User: The target is a bacterial YokE-like PH domain-containing protein.

Target sequence: MILDNVNPNDLFPTEKKGPSVLGIIEYQVQGENEFEGAFIATNERLIMNVDMNGQFYYRSISYNEIEKIDYDGQTIMFKFNIGNVPMHDIKSANVEMFVEYVKQHMIV

Starting minibinder sequence: MEEVEELKRRVARILRRGGMPERKLELMSAYLTREDFERVLREIERGGLTPRNMRRLDKLVSEILFDEIVRSQ

The two are predicted to dock like this:
């Protein structure tokens, strides 16, 4: 809930929130490798929120920073220019709609 | 020119005074490069330790940390 939402005041005037996904993000941080996180797509960008041991980490990601996005029915693989970020145990409905929305915005 | 460890300690001291959480400072020390610290220092010099700039610095640090952590995988 908190992770998969945005403050409307943090959006650009022409920006509209699209679909989002909430799940477990995998990457190694000093002996820990699973963090609750969300990706929120908008018509302008992808917003990532991660809960790292009670500290929230935010990243605004332009669609041109995404090289590829794959979904195998269990795991979303976000392939960014800087590296890959897998997400699993996804609690969101209609993950396929989220993935397709992101792909459509990467085309331009 | 400042040695990288002295730069890191100085930036950490300033951000701590401004209220940056200790966990985030520890991650910065572990993952951020000299160039990242120089970028953060420039933004501190530009806007100081006001509540508004500290919110901006928090978001900037979080973005840099995400990038550096992903690169380290």
């Amino acid at each position: 809930m908190i992770l998969d939402n945005v403050n409307p005041n943090d959006l650009f005037p022409t920006e509209k929130k699209g679909p989002s996904v909430l799940g477990i993000i995998e990457y190694q941080v000093q002996g820990e490798n699973e963090f609750e996180g969300a990706f929120i797509a908008t018509n302008e960008r992808l917003i990532m929120n991660v809960d790292m041991n009670g500290q929230f980490y935010y990243r605004s990601i332009s669609y041109n920073e995404i090289e590829k996005i794959d979904y195998d029915g269990q795991t979303i693989m976000f392939k960014f220019n800087i590296g890959n970020v897998p997400m699993h145990d996804i609690k969101s409905a209609n993950v396929e709609m989220f993935v397709e929305y992101v792909k459509q915005h990467m085309i331009v | 020119m400042e040695e990288v460890e002295e730069l890191k300690r100085r930036v950490a001291r300033i951000l701590r005074r401004g209220g940056m959480p200790e966990r985030k400072l520890e991650l910065m020390s572990a993952y951020l490069t000299r160039e990242d610290f120089e970028r953060v220092l420039r933004e501190i010099e530009r806007g100081g330790l006001t509540p508004r700039n500290m919110r901006r610095l928090d978001k900037l640090v979080s973005e840099i940390l995400f990038d550096e952590i992903v690169r380290s995988q």

Model: All structures and binding outcomes here are computer predictions, not measurements.

User: The first trial is Leu65→Tyr, in the binder's helix 4, where leucine rests against target Tyr57. Is it beneficial, detrimental or neutral?

Model: Highly detrimental, by prediction. No reliable bound structure emerges, perhaps because the larger, more polar tyrosine fits poorly beside the target's ring.

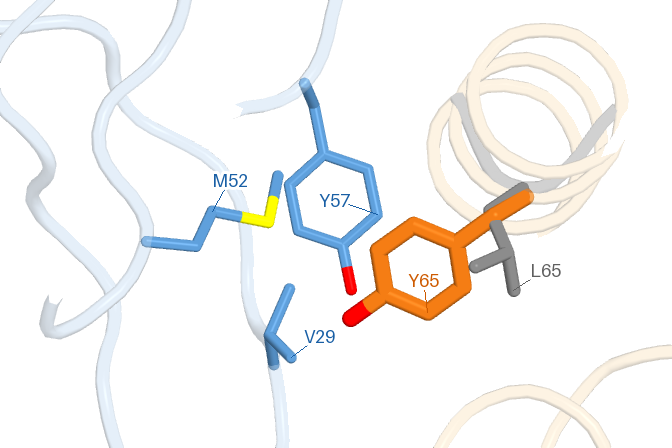
Leu65→Tyr, with the old side chain gray, the new one orange, and target Val29, Met52 and Tyr57 blue. The close-ups each come from a single predicted structure, whose polar contacts are dashed; only those that persist from model to model count as bonds in the text.

User: Binder Phe66, also in helix 4, nestles among target Met48, Arg59, Phe80, Ile82 and Val85. Does Phe66→Ser bind better or worse?

Model: Much worse; predicted binding drops and the binder's placement becomes uncertain. Small, polar serine probably leaves this mostly hydrophobic pocket unfilled.

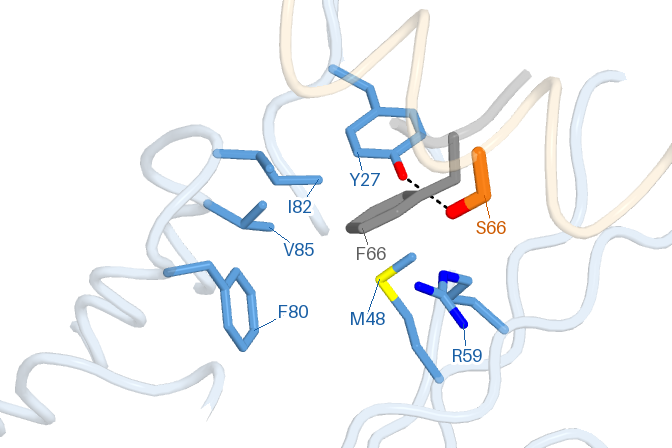
Phe66→Ser among target Met48, Arg59, Phe80, Ile82 and Val85.

User: Binder Glu63 lies against target Arg59. Evaluate the effect of Glu63→Lys on affinity.

Model: Predicted affinity decreases sharply, with no dependable complex. Reversing the charge likely turns attraction to the arginine into repulsion.

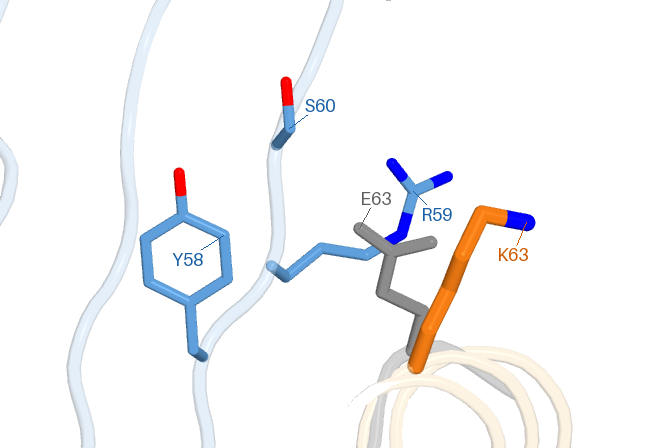
Glu63→Lys beside target Tyr58, Arg59 and Ser60.

User: Binder Asp67 forms a salt bridge with target Arg59 and touches Ile82. Binder Gln73 meets target Tyr27 and Gln28, hydrogen bonding to the latter's backbone. Would Asp67→Trp + Gln73→Ile be a stronger or weaker candidate?

Model: Far weaker, the prediction suggests, and its contacts are uncertain. Both changes remove polar groups, but this trial cannot separate their effects.

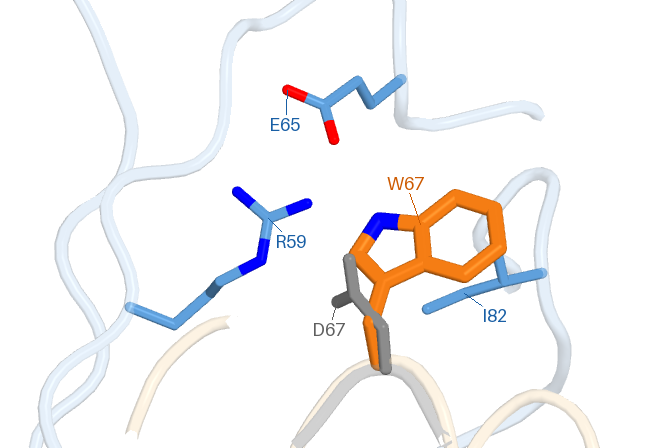
Asp67→Trp overlaid on the earlier pose, near target Arg59, Glu65 and Ile82.

User: Binder Lys24, in helix 2, leans on target Tyr57, while binder Phe66 fills the hydrophobic pocket. Would Lys24→Tyr + Phe66→Tyr help or hurt?

Model: It is predicted to hurt badly, leaving no convincing docked arrangement. A bulky ring at 24 or a buried hydroxyl at 66 could be responsible.

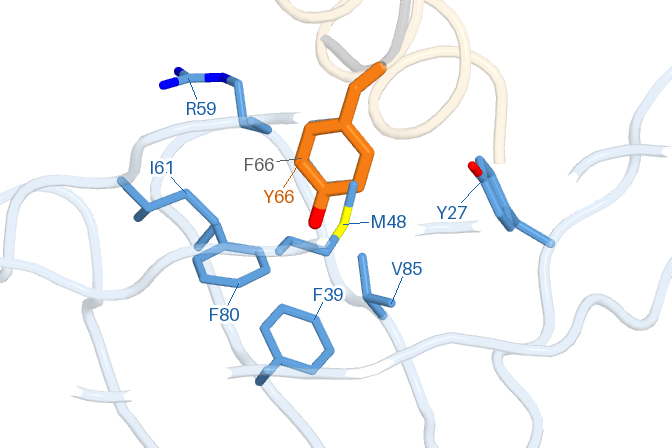
Phe66→Tyr overlaid on the earlier pose, among target Tyr27, Met48, Phe80 and Val85.

User: Should Asp67→Trp alone, replacing the binder's partner for target Arg59, bind better or worse than the running best?

Model: It is expected to bind worse. Tryptophan reaches target Ile61, Glu65, Phe80 and Ile82, but the salt bridge goes and binder Arg71 loses target Ile82. The extra packing apparently cannot replace the charge pair. The drop is smaller than with the double change, suggesting Gln73→Ile adds harm there.

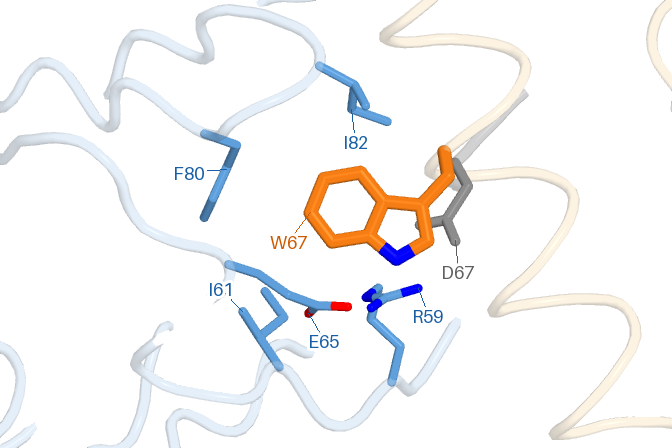
Asp67→Trp with target Arg59, Ile61, Glu65, Phe80 and Ile82.

User: Choose a label for Lys24→Arg, at the binder lysine touching target Tyr57: beneficial, detrimental or neutral.

Model: Beneficial, by prediction, so it replaces the starting design as the running best. Arginine keeps that contact and hydrogen bonds to the backbone of target Phe56, probably helped by its longer reach and multiple donors. Binder Ser62 and Glu63 also gain hydrogen bonds to the backbones of target Tyr58 and Ser60, respectively, while binder Pro21 leaves target Gln55.

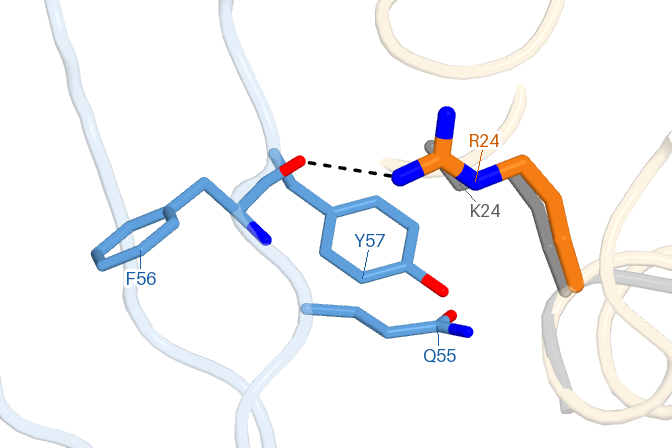
Lys24→Arg beside target Gln55, Phe56 and Tyr57.

User: Binder Arg71, late in helix 4, touches target Ile82. Does Arg71→Val bind better or worse than the new running best?

Model: Far worse in the prediction. Valine meets target Tyr27 and Val29 instead, binder Arg24 and Ser62 lose their bonds to the target backbone, and binder Tyr31 stops resting against target Gln30. Such scattered losses suggest the whole binder shifts.

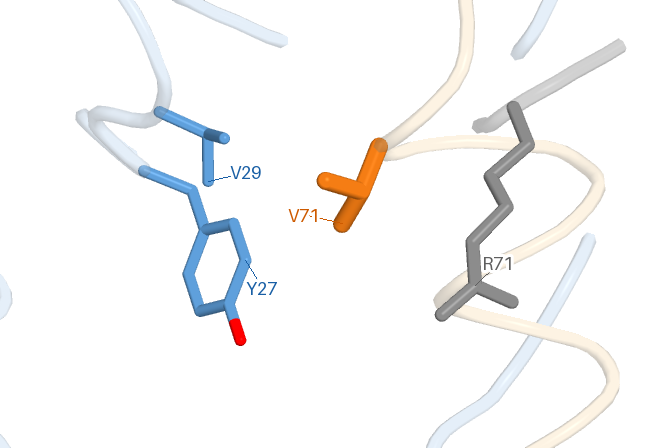
Arg71→Val near target Tyr27 and Val29, with the old binder overlaid on the new pose.

User: Binder Phe66 now contacts target Tyr27, Met48, Arg59, Ile82 and Val85. How does Phe66→Arg affect affinity?

Model: Computed affinity falls steeply, and no trustworthy complex forms. A positive charge is probably costly among hydrophobic residues and beside another arginine.

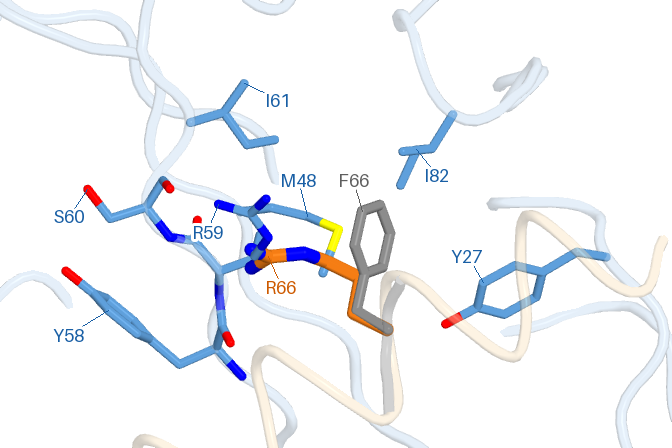
Phe66→Arg overlaid on the earlier pose, near target Tyr27, Met48, Arg59 and Ile82.

User: Would Arg71→Pro, at the binder arginine resting on target Ile82, make a stronger or weaker candidate?

Model: Much weaker, it seems, with no settled position predicted. Proline lacks the backbone hydrogen a helix needs, so it may distort the end of helix 4.

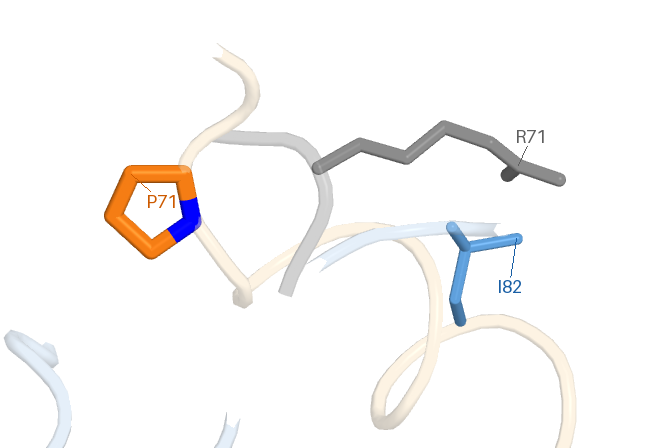
Arg71→Pro overlaid on the earlier pose, beside target Ile82.

User: Binder Ser62 touches target Tyr57 and hydrogen bonds to the backbone of target Tyr58. Would Ser62→Tyr help or hurt?

Model: It hurts modelled binding severely, and the new contacts cannot be assigned. Serine sits close to the target's strand, where a large ring probably lacks room.

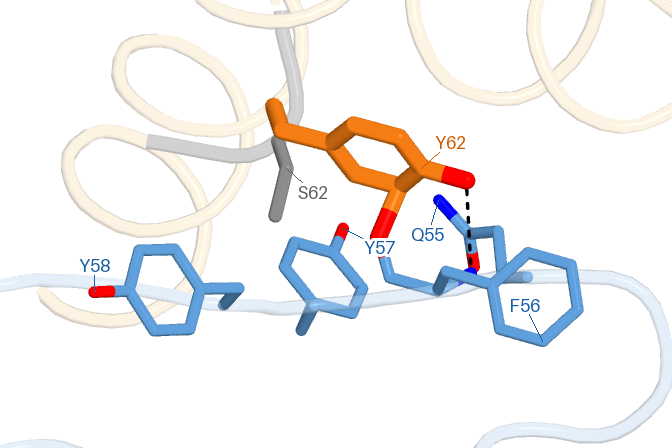
Ser62→Tyr beside target Gln55, Phe56, Tyr57 and Tyr58.

User: Phe66→Met replaces the binder's ring in the pocket around target Met48, Ile82 and Val85. Should it bind better or worse?

Model: It is expected to bind far worse. Methionine keeps target Tyr27 and Met48 but trades Arg59, Ile82 and Val85 for Val50, Met52 and Tyr57. Binder Tyr31 loses target Gln30, and binder Glu63 loses its bond to target Ser60. Hydrophobicity alone seems insufficient; a flexible chain may seat the helix poorly.

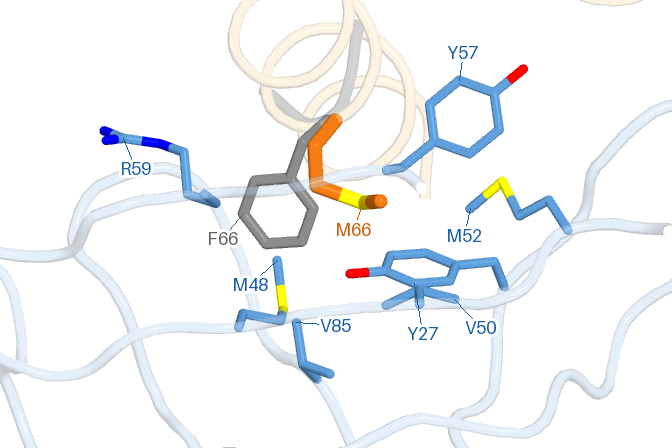
Phe66→Met among target Tyr27, Met48, Val50, Met52 and Tyr57.

User: Binder Val70, in helix 4, sits against target Tyr27, Ile82, Gly83 and Val85. Is Val70→Leu beneficial, detrimental or neutral?

Model: Beneficial in the prediction, and it joins Arg24 in the running best. Leucine keeps target Ile82, Gly83 and Val85, although it and binder Gln73 lose target Tyr27. That tyrosine now hydrogen bonds to the backbone of binder Phe66, and binder Pro21 regains target Gln55. The longer side chain, which also favors helices, may settle better on this nonpolar patch.

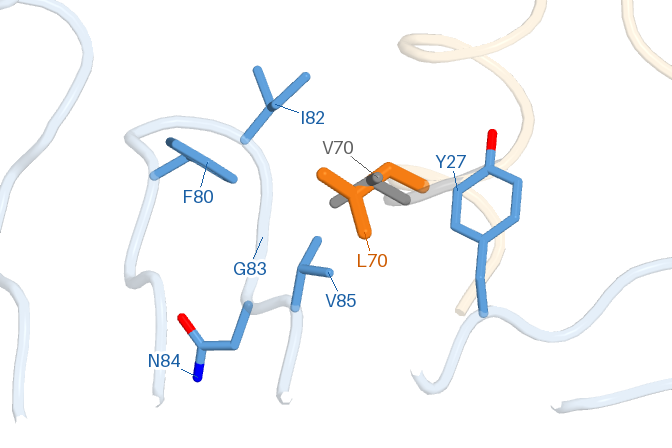
Val70→Leu with target Tyr27, Ile82, Gly83 and Val85.

User: Binder Asp36, in helix 3, has no lasting target contact. Binder Phe66 touches target Tyr27, Met48, Arg59 and Val85. Does Asp36→Asn + Phe66→Ile bind better or worse?

Model: Better; predicted binding improves, and both changes enter the running best. Asn36 stays off the interface. Ile66 keeps the backbone hydrogen bond and most contacts, exchanging target Val85 for Tyr57, while binder Asp67 adds packing against target Arg59. Branched isoleucine may fit more firmly than methionine, but neither change is tried alone, so the credit is unresolved.

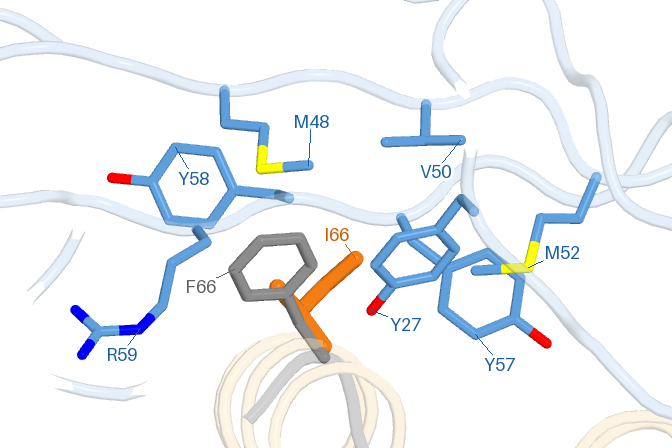
Phe66→Ile among target Tyr27, Met48, Tyr57 and Arg59.

User: Binder Glu63 now lies along target Tyr58 and Arg59 and hydrogen bonds to the backbone of target Ser60. Evaluate Glu63→Met.

Model: Predicted affinity decreases greatly. Only the contact with target Arg59 remains, suggesting that similar length cannot substitute for a carboxylate's charge and hydrogen bonding.

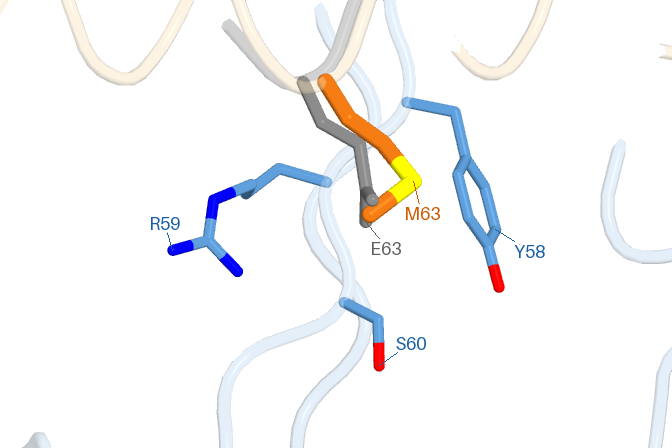
Glu63→Met beside target Tyr58, Arg59 and Ser60.

User: Binder Arg24 bonds to the backbone of target Phe56 and rests on target Tyr57. Would Arg24→Lys be stronger or weaker here?

Model: Weaker, according to the prediction. Lysine keeps the tyrosine contact but loses the hydrogen bond, supporting that bond as the source of arginine's advantage.

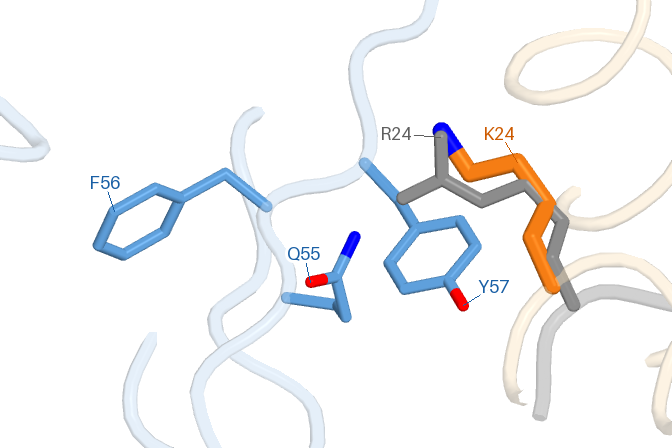
Arg24→Lys beside target Gln55, Phe56 and Tyr57.

User: Would Glu63→Tyr help or hurt, where the binder's glutamate meets target Tyr58, Arg59 and Ser60?

Model: It is predicted to hurt greatly, with no credible bound structure. Like lysine and methionine, tyrosine lacks the negative charge this spot appears to need.

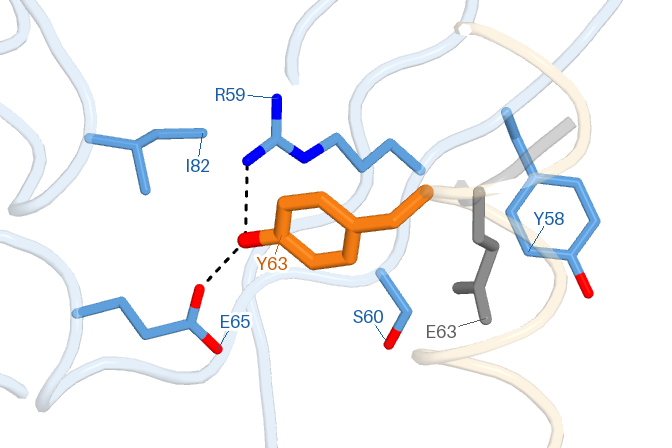
Glu63→Tyr near target Tyr58, Arg59, Ser60, Glu65 and Ile82.

User: Which design is best overall?

Model: The one carrying Lys24→Arg + Asp36→Asn + Phe66→Ile + Val70→Leu. It is predicted to bind far better than the start, with a confidently modelled interface.

Its sequence is: MEEVEELKRRVARILRRGGMPERRLELMSAYLTRENFERVLREIERGGLTPRNMRRLDKLVSEILIDEILRSQ

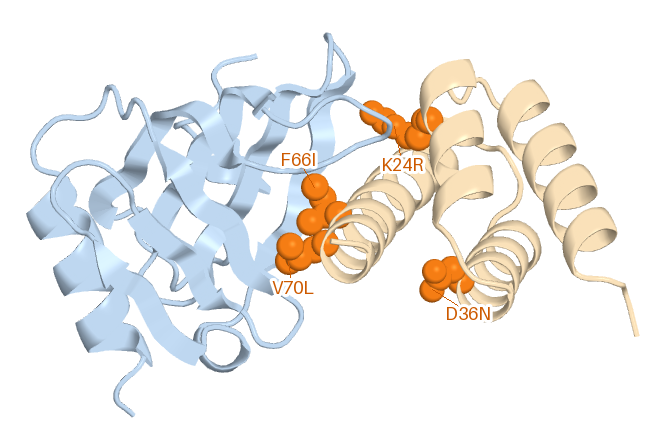
The final complex, with the target pale blue, the binder pale orange and the changed side chains as orange spheres.

User: What does this target want from a binder?

Model: The predictions favor a hydrophobic face on helix 4, with binder Leu65, Ile66, Ile69 and Leu70 covering target Tyr27, Val29, Met48, Tyr57, Ile82 and Val85. Shape matters: leucine beats tyrosine at 65 and valine at 70. Position 66 suits phenylalanine or isoleucine, the latter seen only alongside Asn36 and Leu70, while serine, arginine and methionine fare badly.

Around that face, they favor polar partners for the target strand from Phe56 to Ser60. Binder Arg24, small Ser62 and acidic Glu63 hydrogen bond to its backbone, and binder Asp67 pairs with target Arg59. Binder Arg23, Tyr31 and Gln73 add hydrogen bonds around target Gln28 and Gln30, though none is varied alone. The predictions argue against bulky rings at 62 or 67, losing the acid at 63, and replacing Arg71 with valine or proline.